Engineer: The binder covers a mostly helical, largely hydrophobic surface of dTDP-Rha:alpha-D-GlcNAc-pyrophosphate polyprenol, alpha-3-L-rhamnosyltransferase, with exposed tryptophans and basic residues around its rim.

The target sequence is: MQVGLSVVLYNTKEEEIKLLLDSISLSSIKYLLIIVDNSPVSDRKVLFDGNENYYYIHNPSNPGFGASHNIAIKESISRNYEYHFVINPDVFFKVDVITPMIAFIKSDAKIGMVMPQILNLDGSIQNLPKLLPSPISLLLRKLKWPNFLYEKFINKYELRFVPNNKIYNAPILSGCFTLFRIEALEKVGLYDDSFFMYFEDWDLSRRVHKIYKTVYYPNVSIYHGYESGANKSRKLFNIFIKSAQTYFNKWGWIRDKERKNINRITLKQFYNEI

The starting binder, 67 residues long, is: DDDIEEEFFLYAMNNYSPEEILEAIKSGDNSSFVSEFKEAKSKGEDVSDGKEELGKKYFIFLFFNVN

In silico complex, binder last:
């Protein structure tokens, strides 16, 4: 069995790429890493030459992260692969994470999407699984206002109250390292390429979640150095806002009964654990 | 069951301008918002009635102006 992996590069530091490649090489399962390099110049290509496990595509049109991963997912489909990992270039791991995640998704045909535990560089856990967002949840998370609501809200929204070792179904499995069942993607569609950057992953996670389980699998962990580009530049912030508008125009700004129902069902998983 | 944070923000959007909400955020003084919301909720008033266009307007304004 062979698995597809994709990474999208844009002027990405060589040391990040090398660390990712070292991590992936730990896999006991055969893989094809499909690199979609959106940089204007293909000066990273040499890192991938001469290795049958790599398939490099220079894509200087830079159509966005979702559109670029779609190129790679379509390649995996054409090769009749059953599973595909979507990977950010700034992650690494020190043990084989790929094999146990594949074993896990294979254990239940109803699982369409899996995310591992994501660690900061200091080993603390990033709280990336989430309930479905609303404009209000994004505002409250950004503003941390009013204070009397924020603590309860964020514990619920980011599922922080759930024990760190629990496997569970969550509608948003955003992040830097995500395993998909290709059959699920064929049924719900690939990334929506109207998103240039940001929200494409939340949109896809939501669509998969409606038909398949989208499971947080903390039995394995990867490292991700978190840097929020949207907070660092006006240009990235504007892209974030445009993508948020695209998402809420698609799903609803205030009236999103599906969101309320999915979030209620997600929280009910934990009702009987007390 | 509606989320309390959603009810609070919908109440604020229905009763205050985006500028008034921004001022409360910047000053850190939301005491009148909180007391009025709790009073409305205790009287059984519909604090959660919201409109799509209002939510979009407030989201865009607040997100751009708090940073």
């Amino acid at each position: 069995m062979q698995v597809g992996l994709s990474v999208v590069l844009y002027n990405t530091k060589e040391e990040e790429i090398k660390l990712l490649l070292d991590s992936i090489s730990l896999s006991s399962i055969k893989y094809l890493l499909i690199i979609v390099d959106n940089s204007p110049v293909s000066d990273r290509k040499v890192l991938f030459d001469g290795n049958e496990n790599y398939y490099y595509i220079h894509n200087p049109s830079n159509p966005g992260f979702g559109a670029s991963h779609n190129i790679a997912i379509k390649e995996s489909i054409s090769r009749n692969y059953e599973y595909h990992f979507v990977i950010n270039p700034d992650v690494f791991f020190k043990v084989d994470v790929i094999t146990p995640m594949i074993a896990f998704i294979k254990s239940d045909a109803k699982i369409g999407m899996v995310m591992p535990q994501i660690l900061n560089l200091d080993g603390s856990i990033q709280n990336l699984p989430k309930l479905l967002p609303s404009p209000i949840s994004l505002l409250l998370r950004k503003l941390k206002w009013p204070n009397f609501l924020y603590e309860k809200f964020i514990n619920k929204y980011e599922l922080r109250f759930v024990p760190n070792n629990k496997i569970y179904n969550a509608p948003i499995l955003s992040g830097c390292f995500t395993l998909f069942r290709i059959e699920a993607l064929e049924k719900v569609g690939l990334y929506d390429d109207s998103f240039f950057m940001y929200f494409e992953d939340w949109d896809l996670s939501r669509r998969v979640h409606k038909i398949y389980k989208t499971v947080y699998y903390p039995n394995v962990s990867i490292y991700h150095g978190y840097e929020s580009g949207a907070n660092k530049s006006r240009k990235l912030f504007n892209i974030f806002i445009k993508s948020a508008q695209t998402y809420f125009n698609k799903w609803g700004w205030i009236r999103d009964k599906e969101r309320k129902n999915i979030n209620r069902i997600t929280l009910k998983q934990f009702y009987n654990e007390i | 069951d509606d989320d309390i944070e959603e009810e609070f923000f919908l109440y604020a959007m229905n009763n205050y301008s985006p500028e008034e909400i921004l001022e409360a955020i910047k000053s850190g003084d939301n005491s009148s918002f909180v007391s009025e919301f709790k009073e409305a909720k205790s009287k059984g008033e519909d604090v959660s009635d919201g409109k799509e266009e209002l939510g979009k307007k407030y989201f865009i304004f607040l997100f751009f102006n708090v940073n």

How do they fit together?

Analyst: The structures and binding effects here are a model's plausible estimates, and none is measured. Every residue numbered above 100 belongs to the target. The binder's first helix lies across Ile136, Leu140 and Trp145, with acidic residues reaching Lys156, Arg259 and Lys260. Its middle helices meet Trp145 and Phe148, while its fourth covers Leu139, Ile241 and Trp253.

Engineer: The first candidate changes aspartate 2 to phenylalanine, phenylalanine 9 to tyrosine, asparagine 30 to serine and phenylalanine 63 to methionine. What happens?

Analyst: Predicted affinity increases, and this becomes the working design. Phe2 trades a salt bridge to Lys260 for packing against it and Ile254. Tyr9 adds a hydrogen bond to the Trp145 backbone, and Ser30 also hydrogen-bonds to that tryptophan. Met63 keeps most of the old ring's contacts. No single change can take the credit.

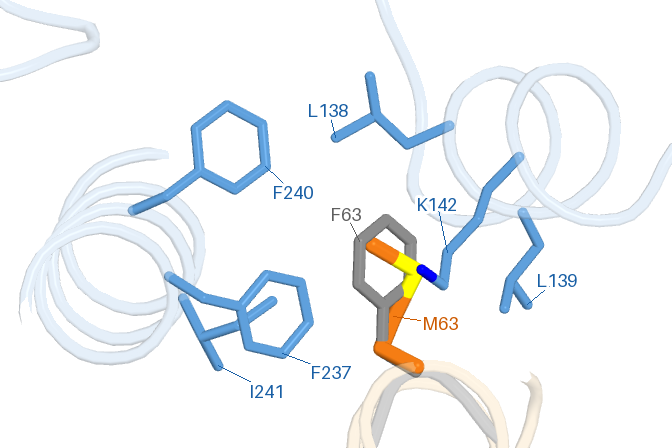
Phenylalanine 63 to methionine near Leu139, Lys142, Phe237 and Ile241, with the old side chain gray, the new one orange and target residues blue. Throughout, dashed lines are the polar contacts of just the one model drawn; the description keeps to bonds found in a majority of the models.

Engineer: What about glycine 50 to isoleucine, in the loop before the fourth helix?

Analyst: It is predicted to boost binding, so it is carried forward. Gly50 only grazes Arg255, and Ile50 only grazes that residue and Ile254. Elsewhere, Val66 gains a backbone hydrogen bond to Lys142 and Ser30 loses its bond to Trp145. These contacts don't clearly explain the gain.

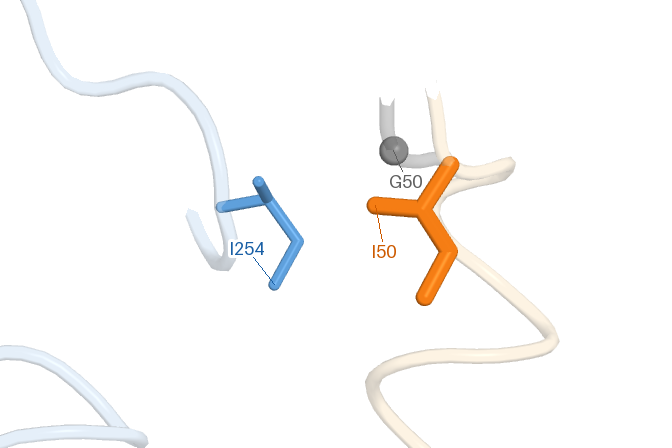
Glycine 50 to isoleucine beside the target's Ile254.

Engineer: And phenylalanine 64 to lysine, late in the fourth helix?

Analyst: Predicted binding is about the same, and the working design stands. The ring lies against Phe237 and Ile241, whereas lysine merely brushes them, suggesting that this packing contributes little.

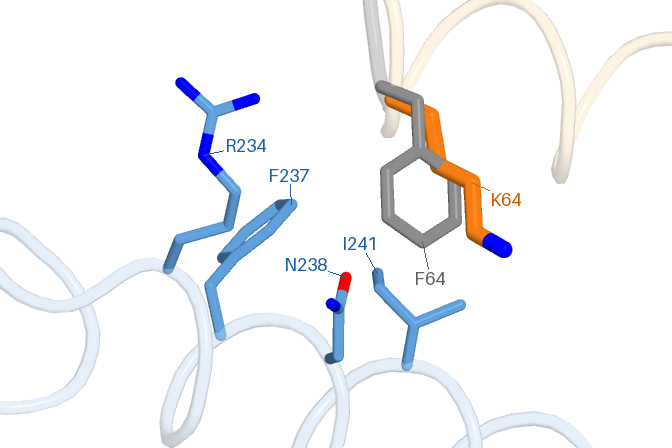
Phenylalanine 64 to lysine near Arg234, Phe237, Asn238 and Ile241.

Engineer: How does phenylalanine 2 to glutamate fare?

Analyst: Predicted affinity holds level, so Phe2 stays. Glutamate gives up Ile254 and hardly reaches Lys156, while the binder's Asp49 gains a salt bridge to Arg255. Either that compensates or the ring matters little.

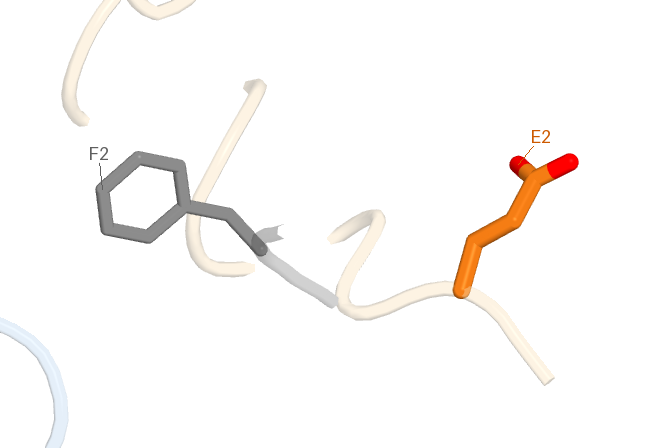
Phenylalanine 2 to glutamate, with the old binder overlaid on the new pose and no target residue near enough to draw.

Engineer: What comes of isoleucine 25 to alanine with glycine 55 to leucine?

Analyst: A predicted gain, and both join the working design. Ala25 still meets Leu143 and Trp145, and the binder's backbone at Ala24 and Asp29 now hydrogen-bonds to Trp145, perhaps because a smaller side chain allows a closer approach. Leu55 rests on Trp253 and Ile254, where glycine offered almost nothing. Either change could be responsible.

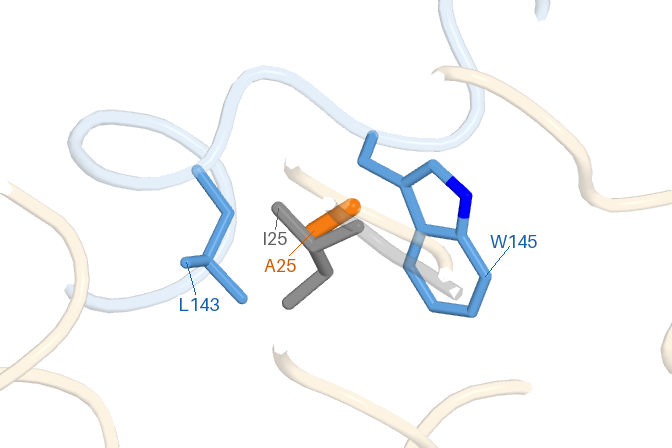
Isoleucine 25 to alanine beside Leu143 and Trp145.

Engineer: What about tyrosine 9 to leucine with phenylalanine 59 to tyrosine?

Analyst: Predicted affinity decreases, so neither is kept. Leu9 retains the aliphatic neighbors but loses both the packing and the hydrogen bond with Trp145. Tyr59 loses Ala244, and its hydroxyl may be unwelcome among Pro135, Leu138 and Leu139. Both are plausible costs.

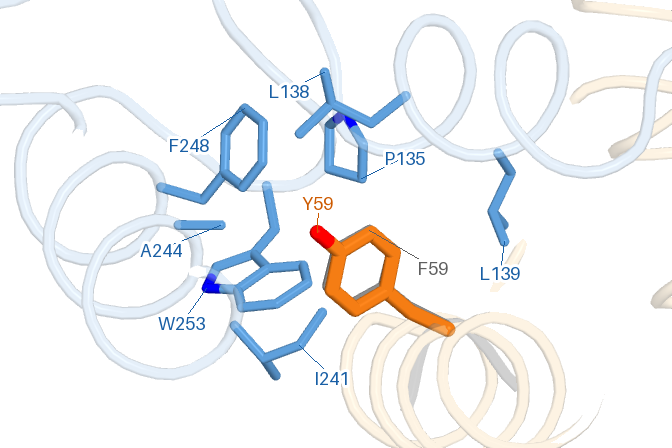
Phenylalanine 59 to tyrosine among Pro135, Leu138, Leu139, Ala244 and Trp253.

Engineer: And phenylalanine 33 to glycine, in the third helix?

Analyst: The predicted loss is large, and the change is dropped. Phe33 sits against Trp145, and without it the model finds no reliable binding arrangement. Glycine removes that aromatic surface and may also destabilize the helix.

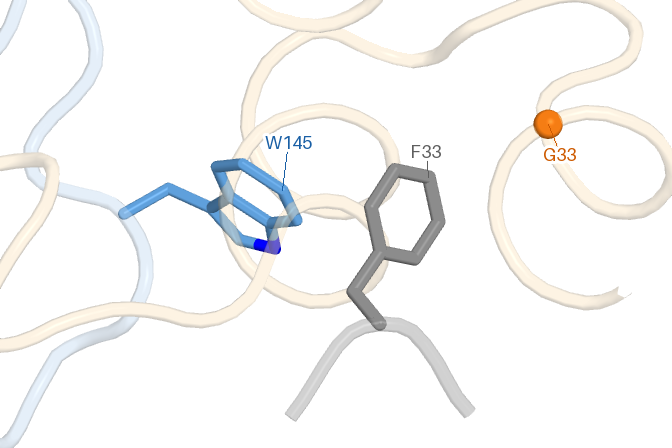
Phenylalanine 33 to glycine near Trp145, with the variant overlaid on the earlier design's pose.

Engineer: What does aspartate 3 to glutamate do?

Analyst: It leaves predicted binding essentially unchanged, and Asp3 remains. Both acids form a salt bridge with Lys156, so this flexible end seems to accept either length.

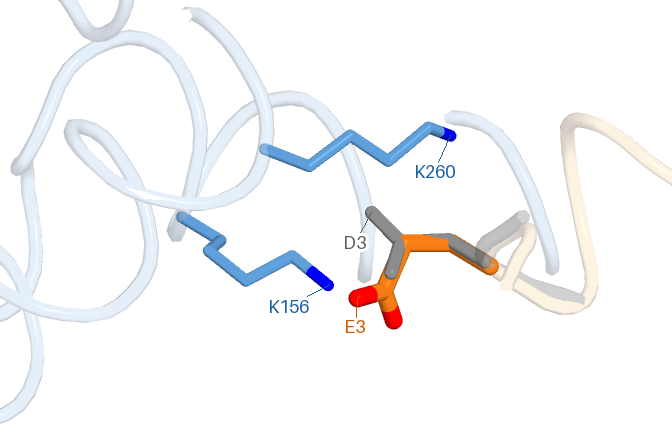
Aspartate 3 to glutamate near Lys156 and Lys260.

Engineer: How about alanine 24 to isoleucine with glycine 28 to leucine?

Analyst: Predicted binding is far weaker, and the pair is discarded. In the working design, Ala24 nestles against Trp145 and Gly28 skims it. The candidate has no dependable pose, so I can only infer that the extra bulk crowds the tryptophan or distorts the binder's loop.

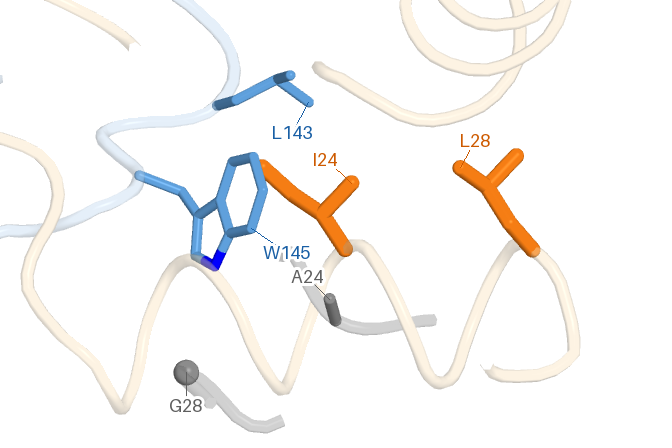
Alanine 24 to isoleucine and glycine 28 to leucine near Leu143 and Trp145, overlaid on the earlier design's pose.

Engineer: And leucine 55 to phenylalanine?

Analyst: Predicted affinity is about level, so Leu55 stays. The ring keeps Trp253 and Ile254 and reaches Pro135 and Ile136, but Ile50 loses its packing on Ile254. Either hydrophobic side chain appears to fit.

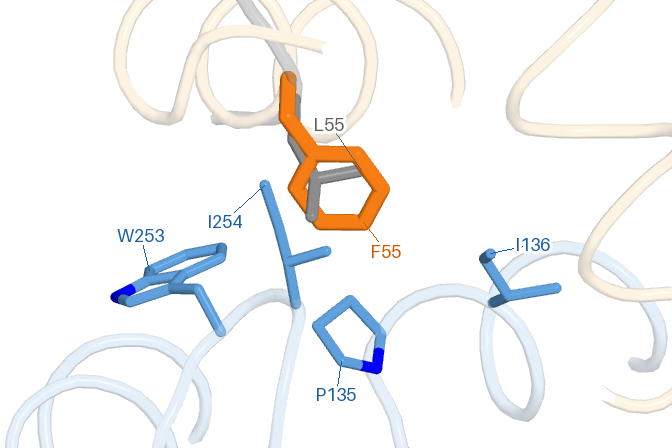
Leucine 55 to phenylalanine among Pro135, Ile136, Trp253 and Ile254.

Engineer: What follows from aspartate 1 to glutamate with leucine 10 to glutamine?

Analyst: Predicted affinity decreases sharply, and neither is adopted. Asp1 scarcely meets Lys260, while Leu10 lies on Ile136. The candidate cannot be placed with confidence. A polar group at that hydrophobic contact is the likelier cause, though the changes aren't separated.

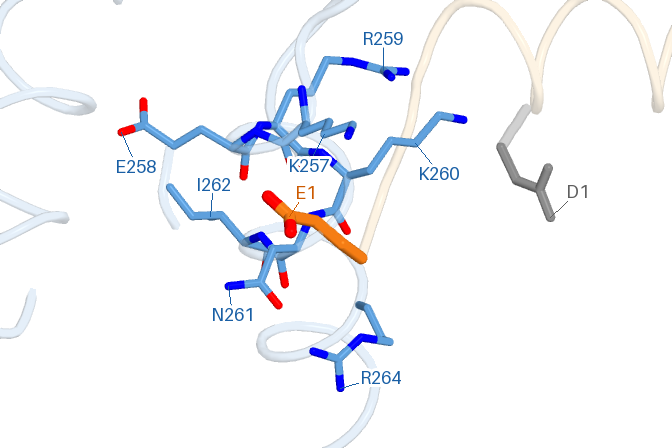
Aspartate 1 to glutamate near the target's Lys257 to Arg264 stretch, overlaid on the earlier design's pose.

Engineer: What about aspartate 3 to asparagine, glutamate 5 to asparagine, phenylalanine 8 to tyrosine and lysine 56 to phenylalanine?

Analyst: Together they are predicted to diminish binding greatly, so the working design stands. The asparagines lose the salt bridges to Lys156, and Asn5 only skims Leu140 and Phe153, which glutamate rests against. Tyr8 keeps its predecessor's partners, and Phe56 adds Gln245 while holding Trp253. The missing acids are the most visible suspects.

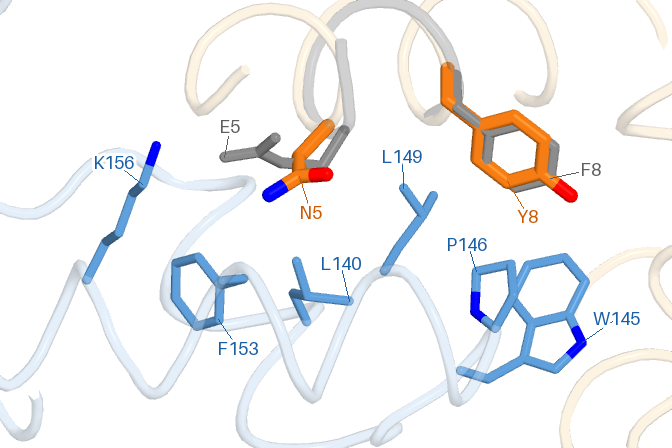
Glutamate 5 to asparagine and phenylalanine 8 to tyrosine near Leu140, Trp145, Phe153 and Lys156.

Engineer: And glutamate 5 to glutamine, tyrosine 9 to isoleucine, leucine 10 to serine and valine 66 to alanine?

Analyst: Predicted binding is weaker, and none is kept. Gln5 preserves the packing but not the salt bridge. Ile9 loses Leu139, Leu143 and the hydrogen bond to Trp145. Ser10 hardly reaches Ile136, and Ala66 lets go of Leu143. The cost may be shared.

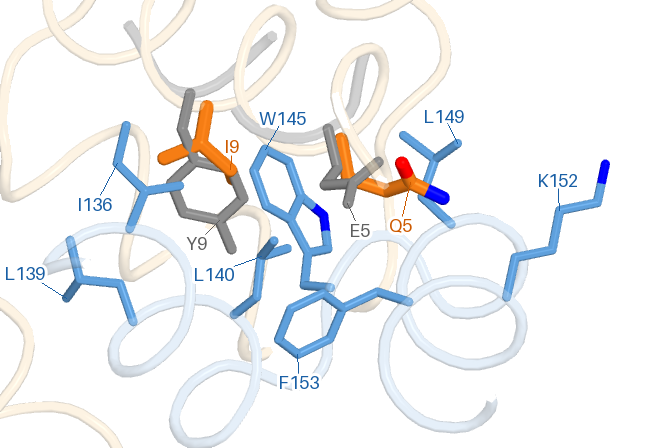
Tyrosine 9 to isoleucine and glutamate 5 to glutamine near Ile136, Leu140, Trp145 and Phe153.

Engineer: How do tyrosine 9 to isoleucine, lysine 51 to isoleucine, lysine 56 to tyrosine and methionine 63 to phenylalanine fare?

Analyst: They bring a large predicted loss and are set aside. Ile9 retains only Ile136 and Leu140, while position 51 stays marginal. Tyr56 gains a hydrogen bond to Gln245 and Phe63 adds Phe240, yet those additions don't rescue the candidate. Losing Tyr9 is again a plausible cause, though not an isolated one.

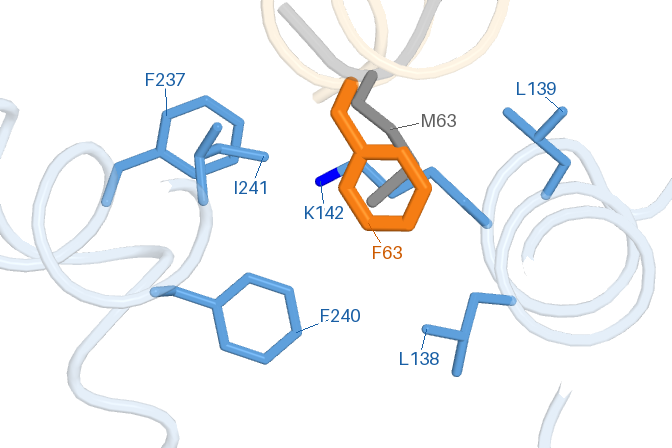
Methionine 63 to phenylalanine among Leu138, Leu139, Lys142, Phe237, Phe240 and Ile241.

Engineer: What does phenylalanine 64 to lysine do in the current working design?

Analyst: Predicted affinity again holds steady, and Phe64 stays. Here the ring lies on Arg234 and Phe237, while lysine shifts to Ile241, probably using the hydrocarbon part of its side chain.

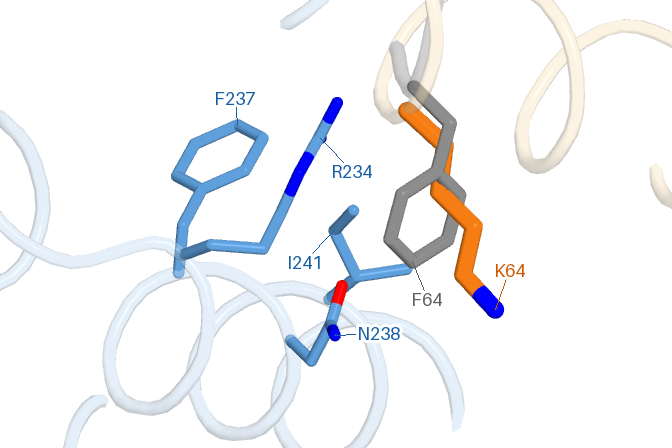
Phenylalanine 64 to lysine beside Arg234, Phe237 and Ile241.

Engineer: And isoleucine 60 to valine with phenylalanine 64 to arginine?

Analyst: There is no clear predicted gain or loss, so neither is adopted. The shorter Val60 mostly withdraws from Gln245, and Arg64 moves onto Ile241 as lysine does. This edge of the interface appears forgiving.

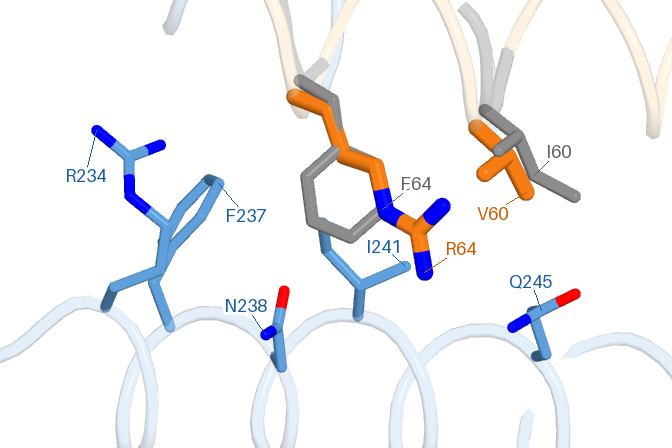
Phenylalanine 64 to arginine and isoleucine 60 to valine near Phe237, Ile241 and Gln245.

Engineer: What about leucine 10 to phenylalanine, alanine 25 to serine, isoleucine 60 to valine and leucine 62 to arginine?

Analyst: The set is predicted to diminish binding and is dropped. Phe10 still meets Ile136, and Val60 again has only light contact. Ser25 loses Leu143, while Arg62 leaves Leu139 for Leu143. Polar groups beside these leucines, and a positive charge near Lys142, may be the trouble.

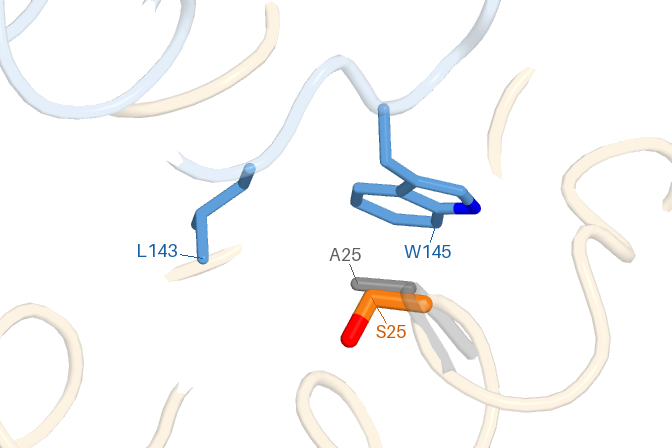
Alanine 25 to serine beside Leu143 and Trp145.

Engineer: Which design comes out best overall?

Analyst: The working design carrying Phe2, Tyr9, Ala25, Ser30, Ile50, Leu55 and Met63. Its predicted binding is far stronger than the start's, with a confidently modelled interface.

Its sequence is: DFDIEEEFYLYAMNNYSPEEILEAAKSGDSSSFVSEFKEAKSKGEDVSDIKEELLKKYFIFLMFNVN

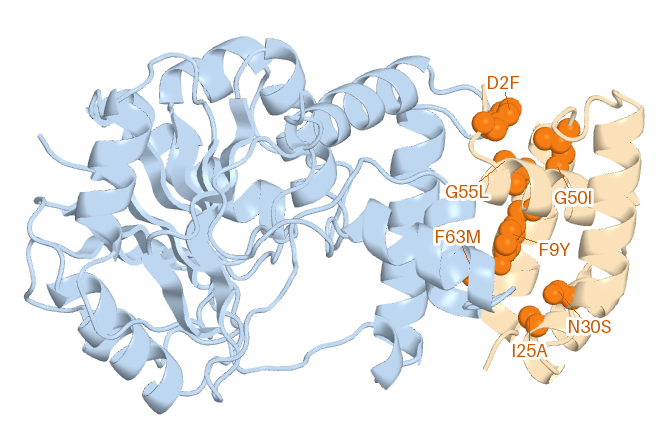
The final complex, with the target pale blue, the binder pale orange and side chains that differ from the start as orange spheres.

Engineer: So what does this target want from a binder?

Analyst: The predictions favor a close fit around its Trp145: aromatic residues at binder positions 8 and 33, a tyrosine at 9 that hydrogen-bonds to the target's backbone, and small residues at 24, 25 and 28. They favor hydrophobic side chains at 10, 59, 62 and 63 over Ile136, Leu139 and Ile241, and at 50 and 55 beside Ile254. Acids at 3, 5 and 6 suit the basic rim, while positions 2, 60 and 64 tolerate the substitutions tried.

The clearest thing to avoid is stripping the ring from position 33. On weaker evidence, because those changes come in groups, the predictions also disfavor bulk at 24 and 28, aliphatic replacements for Tyr9, polar groups on the hydrophobic patch and neutralizing the acids that face Lys156.